The target is a general stress protein from Bacillus: MNRAESIKIGEKSMTLKNLIELYRLCRSAQHQLYICTKKTMCKIKDLLELEMFRMSNREKECLIVIEGKEAETLIRKAKSIVYQTNVQ

The starting antibody Fv, numbered sequentially along each chain: VH: EVQLQQSGPGLVKPSQTLSLTCAISGDSVNGLIIGWNWIRQSPSRGLEWLGRTYYFKRWYNDYAVSVKSRITINPDTSKNQFSLQLNSVTPEDTAVYYCARHPQGYGETDNGGALDVWGQGTMVTVSS VL: QAVVTQPASVSGSPGQSITISCTGTSSNIGGYDYVSWYQQHPGKAPKLIIYEVSKRPSGISYRFSGSKSGNTASLTISGLQAEDEANYYCSSYASGISFGGGTKVTVL

Co-folded model of the target and the binder:
């Protein structure tokens, strides 16, 4: 069964570099990436949608969601990308 | 302040269904990827995670292998509650049952990976 | 399904420090920073005291600290007090939640 796992990230962690790395992580693993705010759930299908989200976002915190069979493993790697922590 | 209030019968006969409810105040059961968990505790087995439900576009469930064939965890958004049903109980299911919240996300401000709010516990005895 | 192991009991005198171990594998404790510790007094629900290996929730005394080395997480209680007498459980998050068997702390 698919799972959904999430990390909450602050405005300072929503850099273009971090978001691109998250997208590439999910794409290479055939998992879906979402960025959620209080009012929106944006499915990130490509880098254009990622940039559109980044340009339009006004929230100080967002929820990064990874959906797929290995979501638990990938969310831990995503935490390492965003917060620069080692996950083995 | 988030609080969890449990309710349900404390005595269940063998082969029947154990049913418990956990009412939530200060949070929403359909909050994005907030884990709503059931845990039980007995003297012989200690703390045992049974499963969880959480919402993202649809309801997801994760159940412990030991009870997967008998367990159902259901949300009720209109009452802001979630429930446990455990079918075909035996005396080995006698335990104190707890509901608990796994907060959304792992991040700078969250208690990620942890059960940060617990219900008061319900002693359930399975006996003739 | 990974099993995490704790000692059955640990004791200390008031004012001393004690350490409770929680040993798992590289697939749970060793590989991830999702170790939590719970305190449980008799007749009460467990209470979260440490999350993400070493972080304390608001309201938890600085006397409680956590650490991890390899596949073993540790909870240290410094300045042991009578009210610290309780059962302590570790947990890890990997495809669900695994609890240790619990450690009874006795204050002599």
């Amino acid at each position: 069964m698919n799972r959904a796992e999430s990390i909450k990230i602050g405005e300072k962690s929503m850099t273009l570099k971090n978001l691109i790395e998250l997208y590439r992580l999910c794409r290479s693993a055939q998992h879906q990436l979402y960025i959620c705010t209080k009012k929106t759930m944006c499915k990130i299908k490509d880098l254009l949608e990622l940039e559109m989200f980044r340009m339009s976002n006004r929230e100080k915190e967002c929820l990064i969601v990874i959906e797929g069979k290995e979501a638990e493993t990938l969310i831990r790697k995503a935490k390492s990308i965003v917060y620069q922590t080692n996950v083995q | 302040e988030v609080q969890l209030q449990q309710s349900g019968p404390g005595l269940v006969k063998p082969s029947q269904t154990l049913s418990l409810t956990c009412a939530i105040s200060g949070d929403s059961v359909n909050g994005l990827i907030i884990g709503w968990n059931w845990i039980r505790q007995s003297p012989s087995r200690g703390l045992e995670w049974l499963g969880r439900t959480y919402y993202f576009k649809r309801w997801y469930n994760d159940y412990a292998v030991s009870v997967k064939s008998r367990i159902t965890i259901n949300p009720d958004t209109s009452k802001n509650q979630f429930s446990l049903q455990l079918n075909s109980v035996t005396p080995e299911d006698t335990a104190v049952y707890y509901c608990a919240r796994h907060p959304q996300g792992y991040g700078e401000t969250d208690n990620g990976g942890a059960l940060d709010v617990w219900g008061q516990g319900t002693m359930v005895t399975v006996s003739s | 399904q990974a099993v995490v192991t704790q000692p059955a009991s640990v004791s200390g005198s008031p004012g001393q420090s004690i350490t409770i171990s929680c040993t798992g594998t590289s697939s749970n404790i060793g590989g991830y920073d999702y170790v939590s510790w719970y305190q449980q007094h008799p007749g009460k629900a467990p209470k979260l005291i440490i999350y993400e290996v070493s972080k304390r929730p608001s309201g938890i005394s600085y006397r409680f600290s956590g650490s991890k080395s390899g596949n073993t997480a540790s909870l240290t209680i410094s300045g042991l007090q009578a009210e610290d007498e309780a059962n302590y459980y570790c947990s890890s998050y990997a495809s669900g939640i695994s609890f240790g068997g619990g450690t009874k702390v006795t204050v002599l």

All structures here are predicted, and every binding outcome is inferred from them rather than measured.

Q: What happens with heavy-chain F56A/T109D and light-chain Y32N? F56 rests against target A4, Y34, C36, M41 and V65, T109 hydrogen-bonds to target E61, and Y32 lies against target R76.

A: Predicted affinity falls far below that of the starting design, which remains the running best. The variant cannot be placed reliably on the target. Removing a ring from a largely hydrophobic patch is a plausible cause, though the other substitutions may contribute.

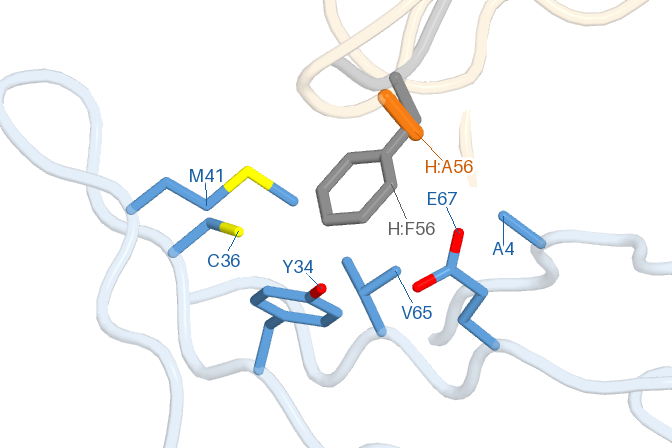
Heavy-chain F56A near target A4, Y34, M41 and V65, with the old side chain gray, the new one orange and target residues blue. Each close-up shows one of several predicted models, with close polar atoms joined by dashes; the description keeps to bonds found in a majority of the models.

Q: How does heavy-chain W36R/K57R/Y106F fare? W36 has no steady target contact. K57 touches target M41, hydrogen-bonds to target Y34 and forms a salt bridge with target E67. Y106 pairs its backbone with target S6 and K8 and touches target I7 and I75.

A: The variant is predicted to bind better and becomes the running best. R36 makes no steady contact either, and R57 keeps the lysine's partners. F106 moves to target C36, T37, K38, C62 and L63, while the heavy-chain G107 backbone bonds to target K8. Without its hydroxyl, the ring may suit this site better, but its effect is not isolated.

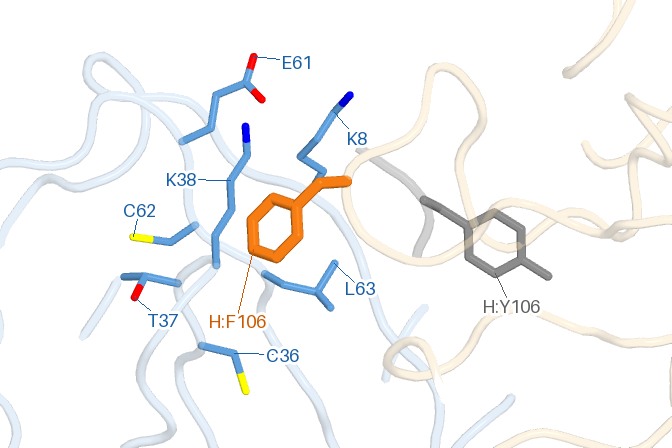
Heavy-chain Y106F near target C36, T37, K38 and L63, with the old binder overlaid on the new pose.

Q: What about heavy-chain R57F/F106L with light-chain Y32V/A94R? R57 bonds to target Y34 and E67, F106 occupies its new site, Y32 hydrogen-bonds to target R76, and A94 grazes target E72.

A: The calculation strongly disfavors it. F57 retains only target M41, L106 loses target C36, V32 loses the hydrogen bond, and R94 brings positive charge near target R76. Lost polar bonds and added repulsion probably combine.

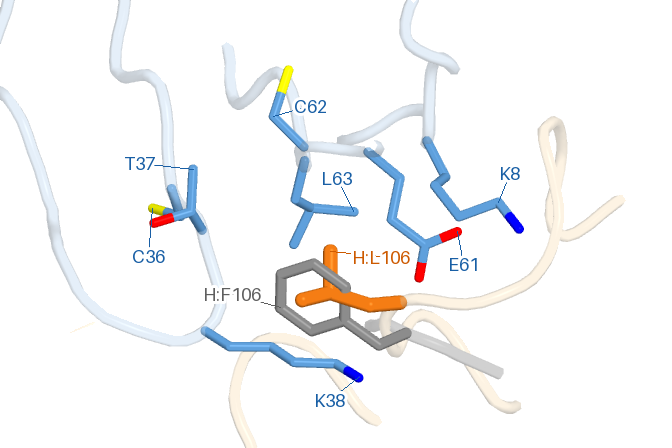
Heavy-chain F106L beside target C36, T37, K38 and L63.

Q: What follows from heavy-chain I33W/F56Y and light-chain S95L? I33 touches target V65, F56 covers the patch around that same residue, and the S95 backbone bonds to target E72.

A: The variant scores far below the running best, and its position on the target is uncertain. All three side chains grow, so crowding is possible, but there are no dependable contacts to confirm it.

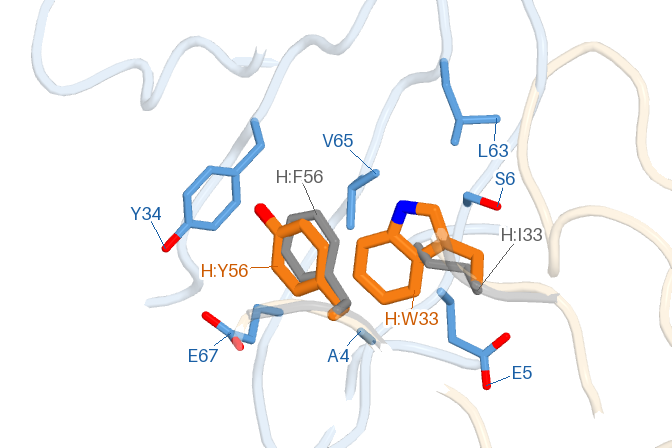
Heavy-chain I33W/F56Y overlaid on the earlier design's pose, near target A4, S6, Y34 and V65.

Q: What do heavy-chain L32W/F106W and light-chain Y32D do? L32 touches target C36 and M41, F106 sits by target C36 to K38, C62 and L63, and Y32 bonds to target R76.

A: Predicted affinity is about unchanged, and the running best stays. W32 adds target T40, W106 gives up target C36 and C62, and D32 makes a backbone hydrogen bond with target R76. Light-chain Y34 and Y93 also gain contacts, so gains and losses may cancel.

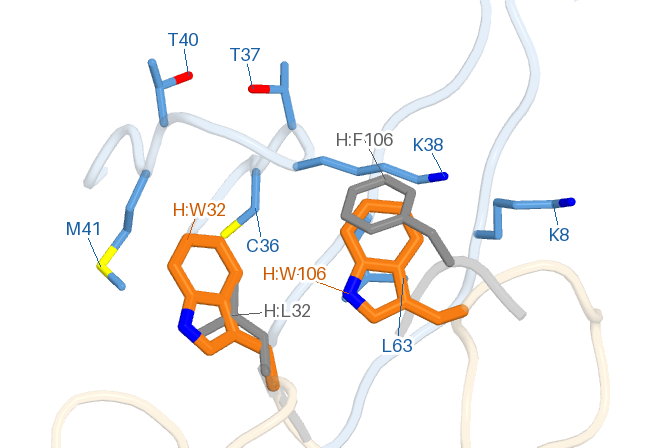
Heavy-chain L32W/F106W beside target C36, K38, T40, M41 and L63.

Q: How about heavy-chain L32R/F106H with light-chain Y34W? L32 contacts target C36 and M41, F106 fills the site around target K38 and L63, and light-chain Y34 leans on target R76.

A: This variant is predicted to bind worse. R32 bonds to the target backbone at T37 and T40, and W34 adds target I75, but H106 has no steady contact and heavy-chain G107 loses target K8. The more polar histidine may anchor the loop poorly.

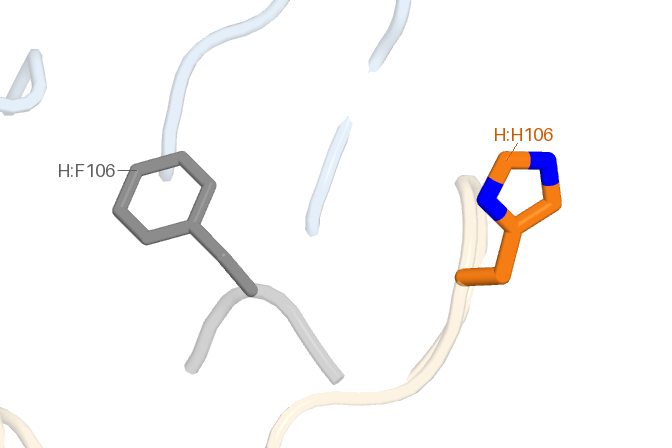
Heavy-chain F106H, with the old binder overlaid on the new pose.

Q: What is the effect of heavy-chain Y60R/F106W/D110E and light-chain E52Q? Y60 lies along target N2, R3 and A4 and bonds to target E67. F106 sits by target K38 and L63, D110 has no steady contact, and E52 pairs with target K79.

A: Predicted affinity falls. R60 forms a salt bridge with target E67 but leaves target R3, W106 loses target C36 and C62, and E110 only brushes target Y83. Neutral Q52 cannot keep the salt bridge to target K79, which may explain part of the drop.

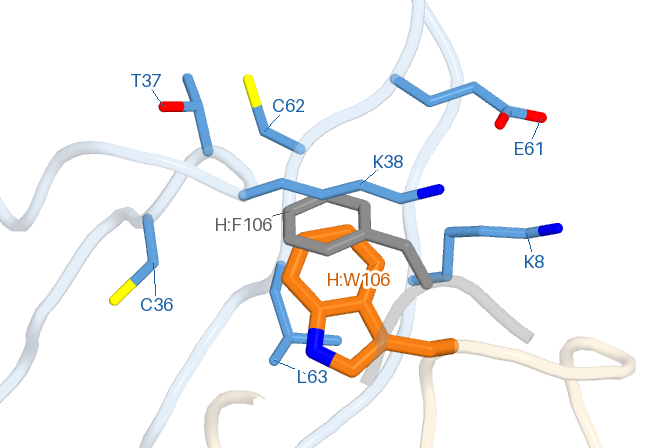
Heavy-chain F106W near target T37, K38, C62 and L63.

Q: Where do heavy-chain L32M/R57K/Y60P and light-chain Y32D lead? L32 touches target C36 and M41, R57 and Y60 both bond to target E67, Y60 also covers target N2 to A4, and Y32 bonds to target R76.

A: They are expected to reduce affinity greatly. M32 and K57 preserve their contacts, whereas P60 loses hold of the target and D32 only skims target R76. Proline is the likeliest cause, since it removes both ring and hydroxyl, and light-chain Y32D appeared earlier without a net penalty.

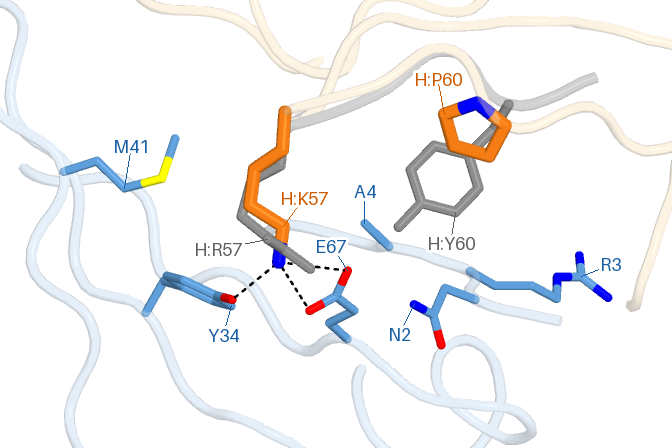
Heavy-chain R57K/Y60P beside target N2, R3, A4, Y34 and E67.

Q: What happens with heavy-chain R57L/F106V and light-chain A94D? R57 bonds to target Y34 and E67, F106 contacts the site around target L63, and A94 grazes target E72.

A: Predicted affinity falls steeply, and no reliable binding arrangement emerges. Leucine cannot make arginine's polar bonds, valine offers less surface than a ring, and aspartate might repel target E72. Any of these could contribute.

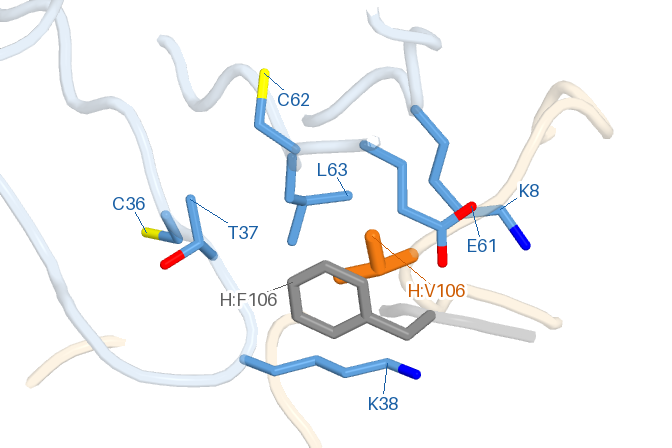
Heavy-chain F106V near target C36, K38, C62 and L63.

Q: How do heavy-chain G113H and light-chain G31A/Y32K compare? Neither glycine has a steady target contact, while Y32 lies against target R76 and hydrogen-bonds to it.

A: The variant scores above the running best and replaces it. K32 forms a salt bridge with target E72, and light-chain Y34 gains a hydrogen bond to that residue as light-chain S95 loses one. H113 and A31 lightly touch target E5 and R76, respectively. The new charge pair plausibly outweighs the lysine's closeness to positive target R76.

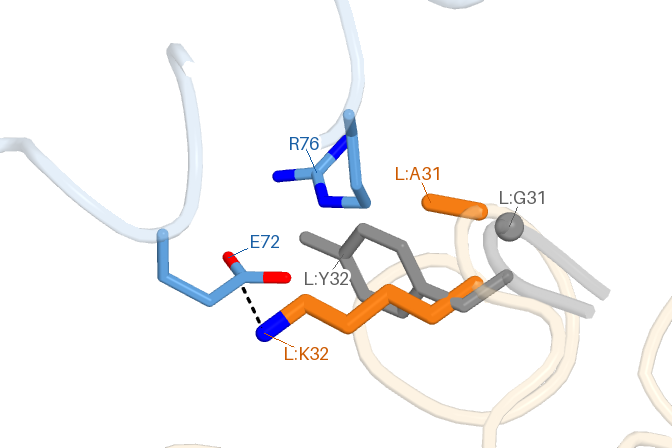
Light-chain G31A/Y32K beside target E72 and R76.

Q: What about heavy-chain F56M/F106W/G107A with light-chain Y34L? F56 covers the patch around target V65, F106 sits by target K38 and L63, the G107 backbone bonds to target E61, and light-chain Y34 bonds to target E72.

A: It is predicted to bind much worse. M56 loses target C36, W106 trades target C36 for K8, and the A107 backbone bonds to target K8. L34 hardly reaches target E72. Losing the aromatic rings at heavy-chain 56 and light-chain 34 may be the main cost.

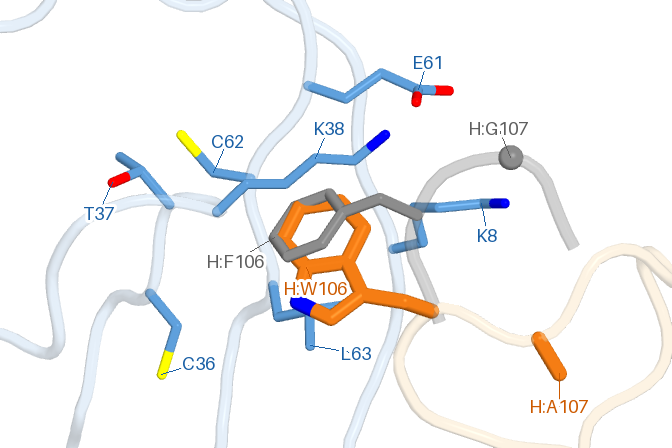
Heavy-chain F106W/G107A near target K8, K38, E61 and L63.

Q: What results from heavy-chain L32G/G107Y and light-chain A31S/K32D? L32 brushes target M41, G107 bonds to target E61, A31 grazes target R76, and K32 pairs with target E72.

A: The combination is heavily disfavored by the calculation. S31 still grazes target R76, but G32, Y107 and D32 make no steady contact, and light-chain Y34 lets go of target E72. Reversing the charge beside that glutamate probably contributes.

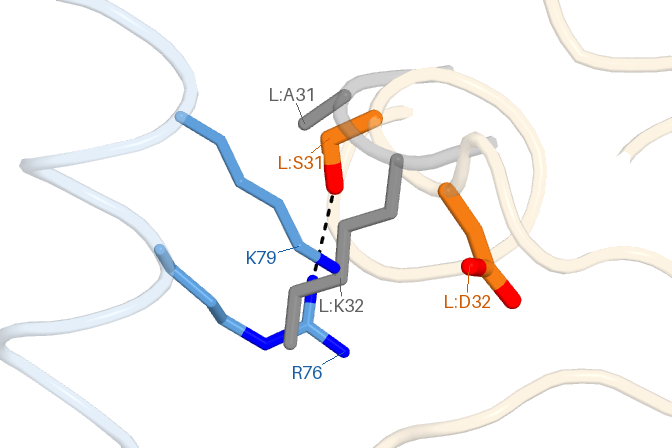
Light-chain A31S/K32D near target R76 and K79, with the old binder overlaid on the new pose.

Q: How do heavy-chain R58K/Y60D and light-chain E52D fare? R58 just reaches target N2, Y60 covers target N2 to A4 and bonds to target E67, and E52 pairs with target K79.

A: Predicted affinity falls sharply. D52 keeps the salt bridge, but K58 and D60 have no steady contact. The likeliest reason is that aspartate at heavy-chain 60 removes a broad ring and puts negative charge near target E67.

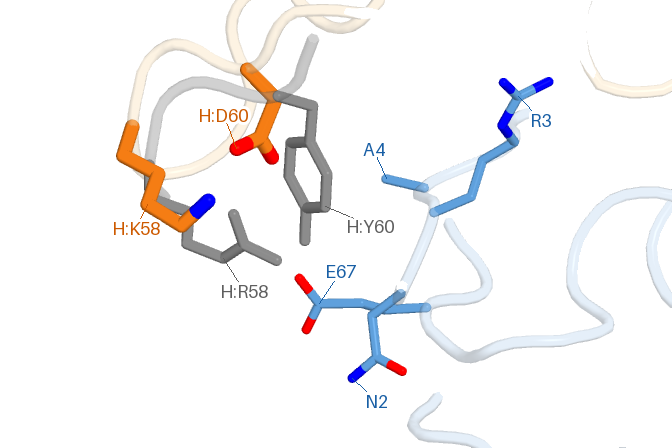
Heavy-chain R58K/Y60D beside target N2, R3, A4 and E67.

Q: What do heavy-chain R58K/F106L and light-chain Y34R/S95T change? R58 and S95 skim target N2 and R3, respectively, F106 sits by target K38 and L63, and light-chain Y34 contacts target E72 and R76.

A: The variant scores below the running best. K58 has no steady contact, T95 still skims target R3, and L106 keeps most of its site. R34 leaves the target helix for a salt bridge with target E5, which may not repay the tyrosine's lost contacts.

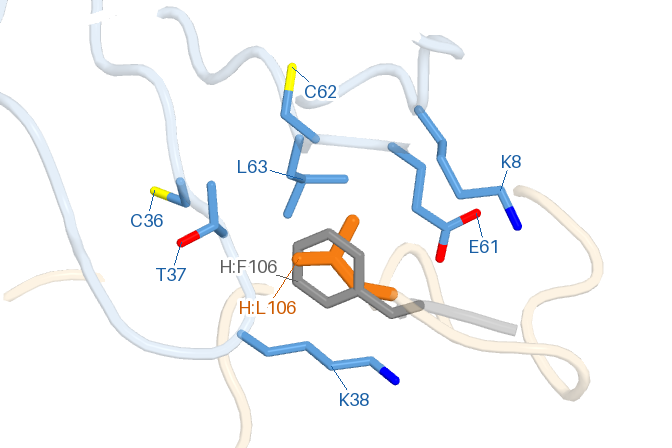
Heavy-chain F106L near target K8, K38, E61 and L63.

Q: What follows from heavy-chain Y54H/F56W and light-chain A94G? Y54 touches target A4 and bonds to its backbone, F56 covers the adjoining hydrophobic patch, and A94 brushes target R3.

A: These substitutions are expected to reduce affinity markedly. W56 keeps the patch and adds a bond to target E67, and G94 still brushes target R3. However, H54 loses the backbone bond and heavy-chain Y60 loses target R3 and A4, suggesting that this aromatic cluster depends on a precise fit.

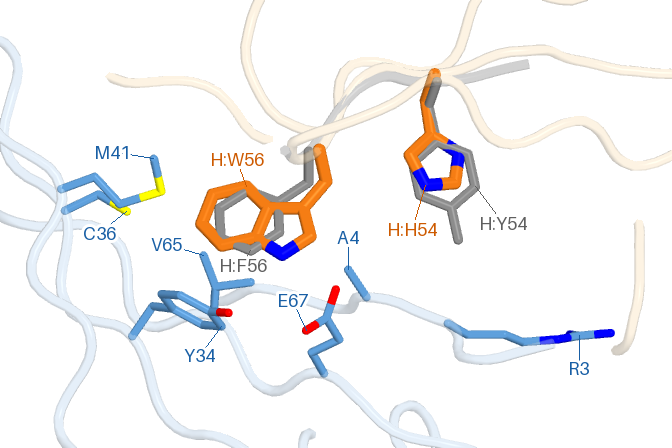
Heavy-chain Y54H/F56W beside target R3, A4, Y34, V65 and E67.

Q: How about heavy-chain Y54W/R57F/E108I? Y54 bonds to the backbone of target A4, R57 to target Y34 and E67, and the E108 backbone to target K8.

A: The variant is predicted to bind far worse, with no trustworthy placement on the target. Losing the tyrosine hydroxyl and the arginine charge could be responsible, though no modelled contacts confirm this.

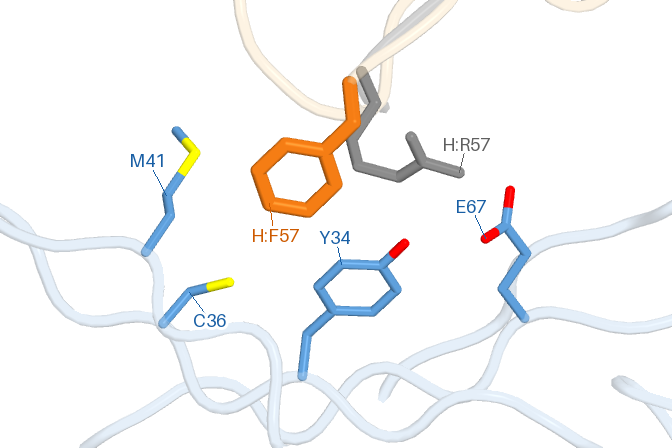
Heavy-chain R57F near target Y34, C36, M41 and E67.

Q: What is the effect of heavy-chain N30D/L32I/P103A/G107N? N30 and P103 have no steady target contact, L32 grazes target M41, and the G107 backbone bonds to target E61.

A: Predicted affinity rises, making this the running best. I32 rests on target L63, and N107 takes over the backbone bond to target K8 from heavy-chain E108. Heavy-chain I33 gains target A4 and S6, and heavy-chain Q104 bonds to target E5. D30 and A103 make no steady contact. The loops may settle better against the target's strands, but no single substitution can be credited.

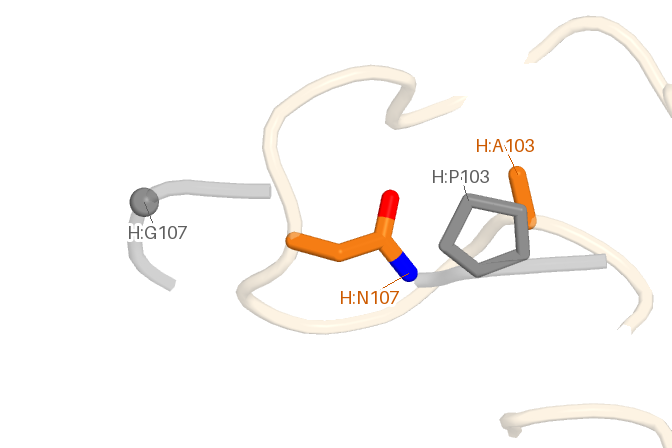
Heavy-chain P103A/G107N, with the old binder overlaid on the new pose.

Q: Which design is best overall?

A: It carries heavy-chain N30D/L32I/W36R/K57R/P103A/Y106F/G107N/G113H and light-chain G31A/Y32K. It is predicted to bind far better than the start, with a confidently modelled interface.

Its sequence: VH: EVQLQQSGPGLVKPSQTLSLTCAISGDSVDGIIIGRNWIRQSPSRGLEWLGRTYYFRRWYNDYAVSVKSRITINPDTSKNQFSLQLNSVTPEDTAVYYCARHAQGFNETDNGHALDVWGQGTMVTVSS VL: QAVVTQPASVSGSPGQSITISCTGTSSNIGAKDYVSWYQQHPGKAPKLIIYEVSKRPSGISYRFSGSKSGNTASLTISGLQAEDEANYYCSSYASGISFGGGTKVTVL

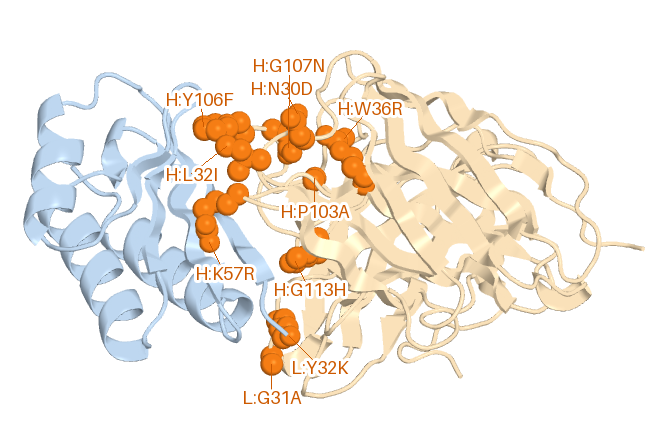
The whole final complex, with the target pale blue, the binder pale orange and side chains that differ from the start as orange spheres.

Q: What does this target want from a binder?

A: Substitutions always come in groups here, so preferences at single positions are inferences. Against the target's strands, the predictions favor heavy-chain Y54 bonding to the target A4 backbone, heavy-chain F56 covering the hydrophobic patch, and heavy-chain Y60 lying along target N2 to A4. At heavy-chain 57 they favor a positive side chain that reaches target Y34 and E67. Heavy-chain 106 does best as phenylalanine beside target K38 and L63, with nearby loop backbone bonding to target K8.

Along the target helix, the predictions favor light-chain K32 and Y34 engaging target E72, and an acidic light-chain 52 facing target K79.

They disfavor variants that replace the aromatic residues at heavy-chain 54, 56 or 60 or light-chain 34, even with other rings. They also weigh against a hydrophobic heavy-chain 57, an aliphatic residue or histidine at heavy-chain 106, and breaking the charge pairs with target E72 and K79.